# An antibody Fv against a Gfa-like protein

The starting design was an antibody Fv, a heavy and a light variable domain, set against a Gfa-like protein from Myxococcota. A structure prediction model supplied every structure and outcome here, and nothing was measured.

Target: MIAGGCLCGAVRYELRGASTSVTYCHCSMCRRWHGHLGAYAAVDRADFVLTEQRCLKWYVSSPTVRRGFCAECGSSLFFDQADLPKIAFCVGTLDEPTNLQSKAHIFVASKGDYYAVADDGLLRFDDSP

Starting design: VH: QVQLQESGPGLVAPSQSLSITCTVSGFSLTSHSVNWVRQPPGKGLEWLGMIYSKGETAYNSALKSRLSISKDNSKSQVFLKMNSLHTDDTARYYCARIGTWSFNYWGQGTTLTVSS VL: DIVLTQSPASLSASVGETVTITCRASGNINNVLAWYQQKQGKSPQLLVYYASNLLDGVPSRFSGSGSGTQYSLKINSLQPDDFGSYYCQHINQLPYTFGGGTKLEIK

A model of the two together, with the target as the first chain:
């Protein structure tokens, strides 16, 4: 079981099951939402538990996607696509140690022009795998 | 244009099994989930379960022991199977798809009567 | 499981009246609340999604409101075509659940 939360503590969560490896998303929505690429992992919805949601707010960013954030401190926390069995979380909001490993870059064809993707040996996908 | 259409046997005897097919068009079963809903005559709507694009399923816990949802992506078909039918399973059965955080798309429904 | 308690269960009203139907959730559903109209013998039809957004083509006399656990559907100036059954539903989390329905009948 791993826990996480926003900067101010007004949103907290627990992961009560295995998560995926970490994926870096370079798409334009993620860049606008985070101020740079997003780093995500995901867990089955049954294993995702909000333990504090006092300031949790959702932004509907597309017909099937909402993005969760803390309304007090602004931390980006969750990516939730309605018709998928897993919910994604921003791995930077996890308490350490996470024991997670990076695996892939996605939407690399949409990356910003201001940076290069490091030669880190990870898988690269122009769009999704 | 998104469409869903249910087809089933119409009349089935108690204790037997039901199989209803949802045929979809205008979207791919490899990219979207499908939900099943039923409505007994004169009664409300009851969510039965769903199948996700990658084949995982979720079920209404009260019915889980009798339900099975599967699909054939190449035929654009989703299957609802229910065992050990009771007369209380008499209902109109719908398949539906999520659109904007709601069930935007519904089939016309197919009626199942469970009677001897 | 989130239980949606819809009230009233039935309602009689005249053309031209304004009616309000309520839906109370047993826990926070984060505005992921839809309203459906169902005419006799037909499939449910989406009216309102995400608590307050009207689906394109739905008359503006329909409106949805609410947040958290309390939600309402209001129908101004009822028309003959508005009589039927109304259901609320959430898909905030599994299992997805519907309210018990409201039958709106002509007085």
């Amino acid at each position: 079981m791993i826990a996480g939360g926003c900067l101010c503590g007004a949103v907290r969560y627990e992961l009560r099951g295995a998560s995926t490896s970490v994926t870096y998303c370079h798409c334009s929505m993620c860049r606008r939402w985070h101020g740079h690429l997003g780093a995500y992992a995901a867990v089955d919805r049954a294993d995702f538990v909000l333990t504090e949601q006092r300031c949790l707010k959702w932004y509907v960013s597309s017909p099937t996607v909402r993005r969760g954030f803390c309304a007090e401190c602004g931390s980006s926390l969750f990516f939730d696509q309605a018709d998928l069995p897993k919910i994604a979380f921003c791995v930077g909001t996890l308490d350490e140690p996470t024991n997670l490993q990076s695996k892939a870059h996605i939407f690399v064809a949409s990356k910003g022009d201001y940076y290069a993707v490091a030669d880190d040996g990870l898988l690269r996908f122009d769009d999704s795998p | 244009q998104v469409q869903l259409q249910e087809s089933g046997p119409g009349l089935v005897a108690p204790s037997q099994s039901l199989s209803i097919t949802c045929t979809v068009s205008g979207f791919s079963l490899t990219s979207h989930s499908v939900n099943w809903v039923r409505q007994p005559p004169g009664k409300g709507l009851e969510w039965l379960g769903m199948i996700y694009s990658k084949g995982e399923t979720a079920y209404n816990s009260a019915l889980k022991s009798r339900l099975s949802i599967s699909k054939d992506n190449s035929k654009s078909q989703v299957f609802l199977k229910m065992n050990s039918l009771h007369t209380d399973d008499t209902a109109r059965y719908y398949c539906a798809r999520i659109g904007t955080w709601s069930f935007n798309y519904w089939g016309q429904g197919t009626t199942l009567t469970v009677s001897s | 499981d989130i239980v949606l308690t819809q009230s009233p269960a039935s309602l009689s009203a005249s053309v031209g009246e304004t009616v309000t139907i309520t839906c109370r959730a047993s826990g926070n559903i984060n505005n992921v609340l839809a309203w459906y109209q169902q005419k006799q013998g037909k499939s449910p039809q989406l009216l309102v999604y995400y608590a307050s957004n009207l689906l394109d083509g739905v008359p503006s006399r329909f409106s949805g409101s609410g947040s958290g656990t309390q939600y309402s559907l209001k129908i101004n100036s009822l028309q003959p075509d508005d009589f039927g059954s109304y259901y609320c539903q959430h898909i905030n989390q599994l299992p997805y659940t519907f309210g018990g329905g409201t039958k709106l009948e002509i007085k």

Residues are numbered sequentially along each chain, rather than by an antibody convention. In CDR-H3, heavy Trp101 lay against target Thr64, Val65, Arg66, Asp80 and Ala82, with heavy Ile98 on Ala82 and heavy Thr100 on Pro63. In CDR-H2, heavy Tyr52 covered the target loop of Asp83, Leu84 and Pro85, while heavy Glu56 touched Pro85 and sat near the like charge of Asp44. Light Asn30 and Tyr50 rested on target strand residues Trp58 and Val60, respectively, and light Asn92 hydrogen-bonded to Arg66.

## Round 1: heavy G99R/W101F

We began with two mutations in CDR-H3. Heavy Gly99 had only grazed target Pro63 and Thr64, whereas Trp101 had made the broad contact around Val65 and Arg66.

The pair was predicted to bind better and became the running best. Arg99 packed against Pro63, a contact Thr100 gave up. Phe101 left Asp80 and reached Val60, keeping its other partners. Farther away, heavy Ser33 settled against target Asp83, and heavy Ser53 formed hydrogen bonds with that residue's backbone. The smaller ring may have let the heavy chain seat more closely, but neither mutation could be credited alone.

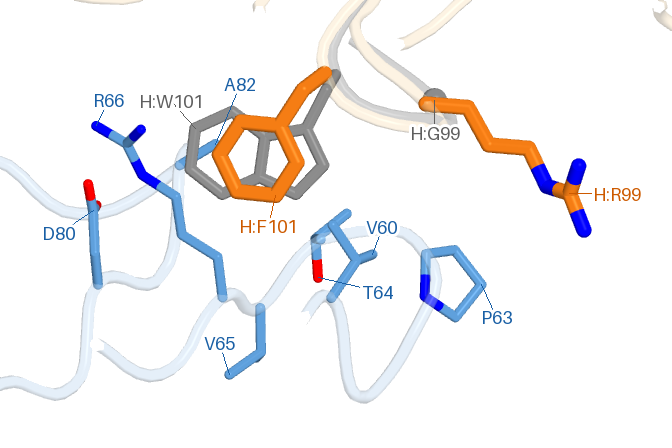
Heavy G99R/W101F near target Val60, Pro63 and Arg66, with old side chains gray, new ones orange and target residues blue. These views use one predicted model apiece and draw its polar contacts as dashes; some don't hold up in repeat predictions, and the text doesn't count them.

## Round 2: heavy S33P/F101W

Heavy Ser33, in CDR-H1, had packed against target Asp83 and hydrogen-bonded to it through both backbone and side chain. It became proline, while heavy Phe101, on the patch around target Val65, returned to tryptophan.

This variant came out far behind in the prediction and had no reliable pose. Proline lacks both a hydroxyl and a backbone NH, so it plausibly disrupted the hold on Asp83, although the tryptophan may have contributed.

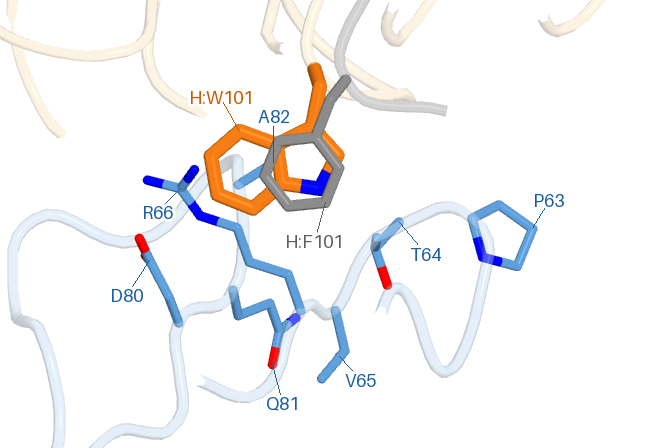
Heavy F101W with target Pro63 to Arg66 and Asp80 to Ala82.

## Round 3: heavy F101T

Next, heavy Phe101 alone changed, to threonine. Its ring had touched target Val60, Thr64, Val65, Arg66 and Ala82.

The modelled interface deteriorated sharply, and the Fv could not be placed with confidence. A short, partly polar side chain probably could not span a patch that had suited an aromatic ring.

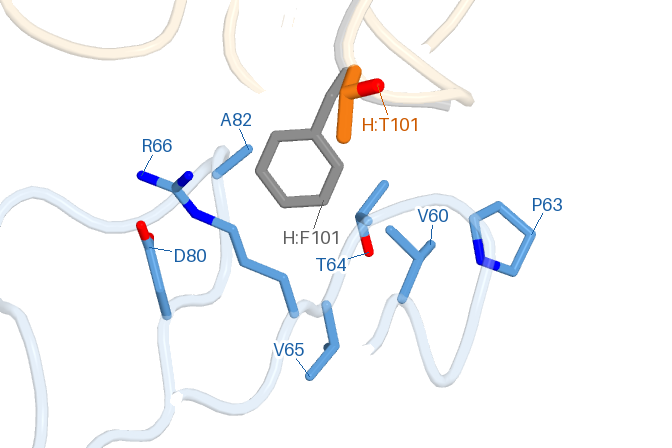
Heavy F101T laid onto the earlier design's pose, near target Val60, Val65, Arg66 and Ala82.

## Round 4: heavy T100L

Next door, heavy Thr100 became leucine. It had been joined to target Pro63 by a hydrogen bond between their backbones.

The prediction was essentially unchanged, and threonine stayed. Leu100 kept the bond, though heavy Arg99 no longer packed on Pro63. A backbone contact can survive a side-chain swap, which likely explained the tolerance.

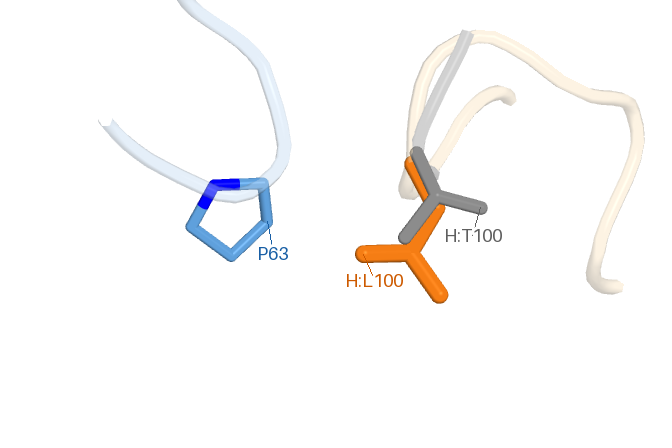
Heavy T100L beside target Pro63.

## Round 5: heavy S33T

This mutation added one methyl group to heavy Ser33, the hydrogen-bonding partner of target Asp83.

The result was far inferior by the score, with no trustworthy pose. Threonine still offers a hydroxyl and a backbone NH, so having those groups was evidently insufficient. The site seemed too tight for a branched side chain.

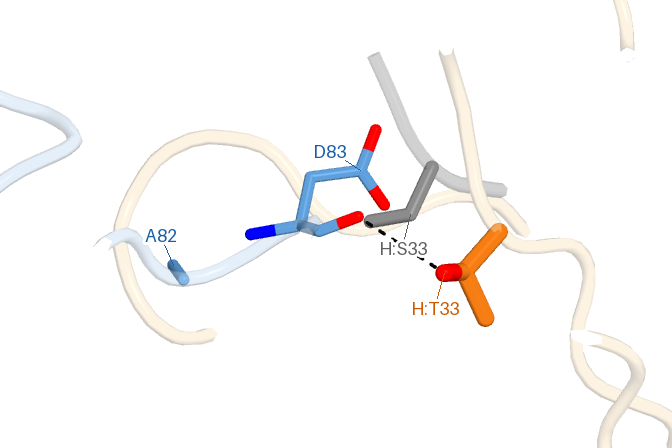
Heavy S33T next to target Ala82 and Asp83.

## Round 6: heavy Y52F

Here the hydroxyl came off heavy Tyr52, whose ring had lain across target Asp83, Leu84 and Pro85.

The modelled interface improved, making this the running best. Phe52 kept all three contacts and added Arg45, on a target helix. A plain, compact ring may have fitted more snugly, with no polar group to strip of water.

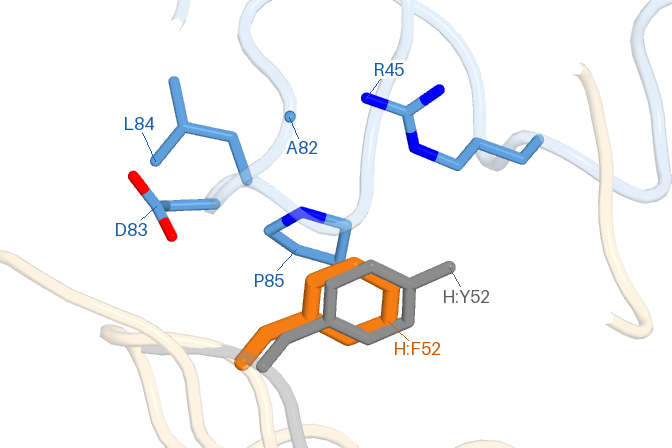
Heavy Y52F with target Arg45 and Ala82 to Pro85.

## Round 7: heavy F101Q

Glutamine then replaced heavy Phe101, the ring nestled among target Val60, Thr64, Val65, Arg66 and Ala82.

Predicted binding was much worse. Gln101 merely brushed Pro63, Thr64, Val65 and Arg66. Together with threonine, it suggested that this patch needed a broad nonpolar face, which a longer polar side chain could not supply.

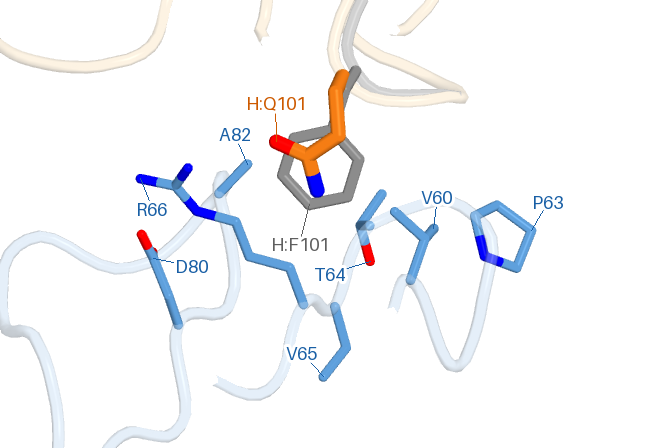
Heavy F101Q among target Val60, Pro63 to Arg66, Asp80 and Ala82.

## Round 8: light V32A

In CDR-L1, light Val32 was trimmed to alanine. It had made only glancing contact with target Arg66.

Alanine was superior by the score and joined the running best. It also scarcely touched Arg66, but light Tyr50 now hydrogen-bonded to that arginine. Removing two methyl groups may have given the neighbouring side chains room to settle.

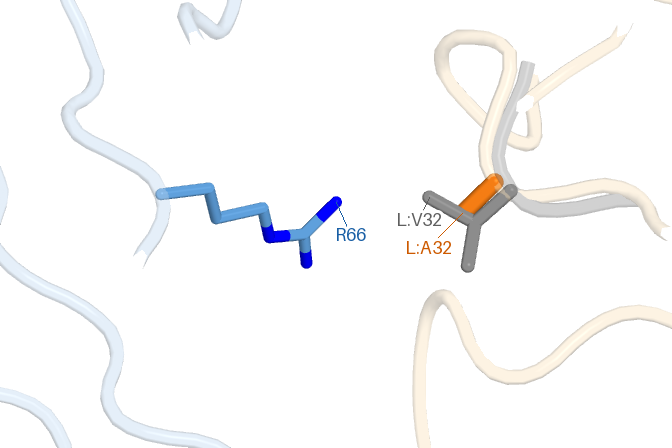
Light V32A near target Arg66.

## Round 9: light N30E

In the same loop, light Asn30, which had rested against target Trp58, became glutamate.

The design fell far behind in the prediction. Glu30 still packed on Trp58, so the contacts did not explain the loss. One possibility was the cost of partly burying a negative charge against the indole ring.

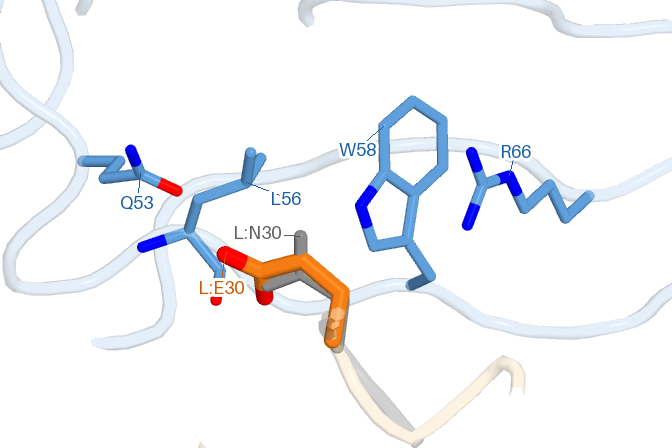
Light N30E with target Gln53, Leu56, Trp58 and Arg66.

## Round 10: heavy S31D

Back in CDR-H1, aspartate replaced heavy Ser31, which had hardly reached target Asp83.

The two designs finished about level in the prediction, so serine remained. Asp31 was just as peripheral, while heavy His32 traded packing against Asp83 for a hydrogen bond. The new charge was probably too far out to matter much.

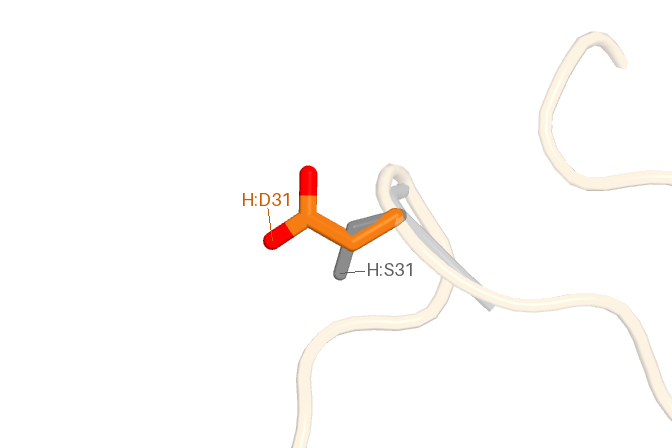
Heavy S31D, with no target residue close enough to be drawn.

## Round 11: heavy S33N/T100I

Two hydrogen-bonding positions changed together. Heavy Ser33 had held target Asp83, and heavy Thr100 had bonded to the backbone of Pro63.

The combination was predicted to bind far worse, and its placement was uncertain. Since position 100 had accepted leucine and position 33 had rejected even threonine, the bulkier Asn33 was the likelier cause, though it was not tested alone.

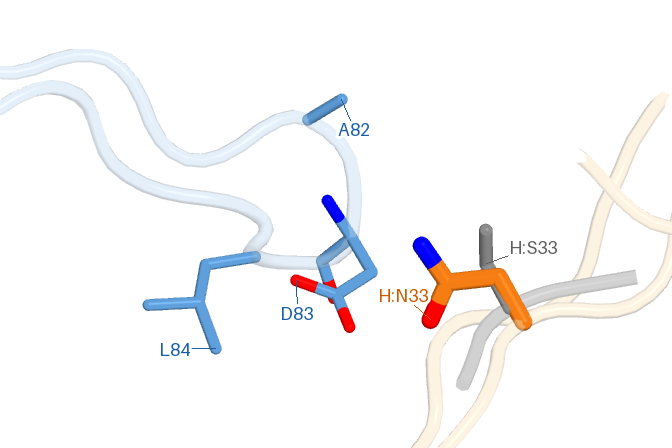
Heavy S33N beside target Ala82, Asp83 and Leu84.

## Round 12: light N28V

Light Asn28, in CDR-L1, had packed against target Gln53 and hydrogen-bonded to it. Valine took its place.

The modelled interface neither improved nor deteriorated appreciably, and asparagine was retained. Val28 kept the packing without the bond, and light Tyr50 lost its bond to Arg66. Neither bond appeared essential, which also cautioned against crediting the Tyr50 bond alone for the gain from V32A.

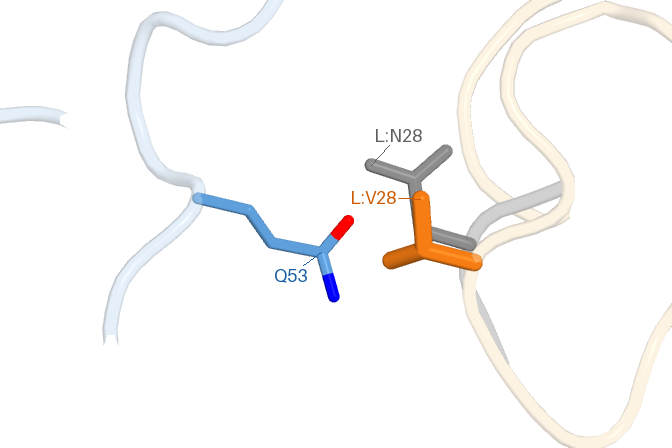
Light N28V beside target Gln53.

## Round 13: heavy F52W

Heavy Phe52, in contact with target Arg45, Asp83, Leu84 and Pro85, was enlarged to tryptophan.

By the score, tryptophan was inferior. It gained a hydrogen bond to the Leu84 backbone but lost Arg45, and heavy Ile98 came away from Ala82. The larger ring probably disturbed the fit by more than the new bond repaid.

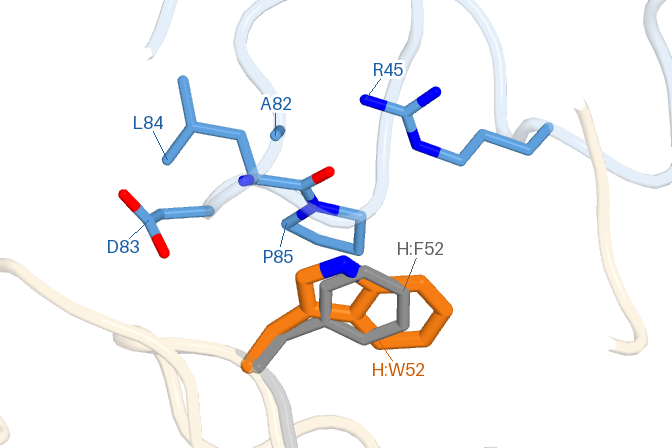
Heavy F52W with target Arg45 and Ala82 to Pro85.

## Round 14: light N28Y

Tyrosine replaced light Asn28, removing the amide from the residue that had packed and hydrogen-bonded against target Gln53.

Predicted binding stayed about the same, and the running best stood. Like valine, Tyr28 touched Gln53 without a hydrogen bond. Tolerance of such different shapes suggested a roomy position that contributed little.

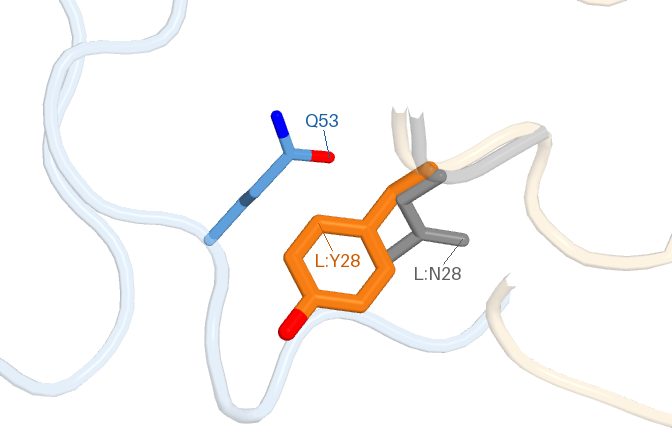
Light N28Y beside target Gln53.

## The final design

The best design overall came from round 8 and carried heavy Y52F/G99R/W101F and light V32A. It was predicted to bind far better than the start, with a confidently modelled interface.

Final design: VH: QVQLQESGPGLVAPSQSLSITCTVSGFSLTSHSVNWVRQPPGKGLEWLGMIFSKGETAYNSALKSRLSISKDNSKSQVFLKMNSLHTDDTARYYCARIRTFSFNYWGQGTTLTVSS VL: DIVLTQSPASLSASVGETVTITCRASGNINNALAWYQQKQGKSPQLLVYYASNLLDGVPSRFSGSGSGTQYSLKINSLQPDDFGSYYCQHINQLPYTFGGGTKLEIK

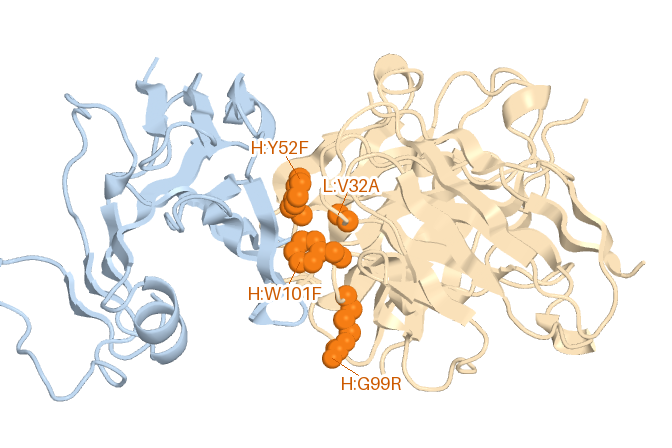
The final complex, with the target pale blue, the binder pale orange and side chains that differ from the start as orange spheres.

## What this target wants

The predictions favored two compact aromatic rings: heavy Phe101 on the patch of target Val60, Thr64, Val65, Arg66 and Ala82, and heavy Phe52 across Arg45 and Asp83 to Pro85. Target Asp83 was best met by a small serine at heavy 33, supported by heavy Ser53. Heavy Arg99 lay on Pro63, though its separate value was untested. On the light chain, the predictions preferred neutral Asn30 against target Trp58 and a small Ala32 near Arg66, where light Tyr50 and Asn92 made hydrogen bonds.

They disfavored polar replacements at heavy 101, the larger residues tried at heavy 33 and 52, and glutamate at light 30. Heavy 31, heavy 100 and light 28 tolerated their single mutations without gain. Overall, close fit seemed to matter more than additional hydrogen bonds.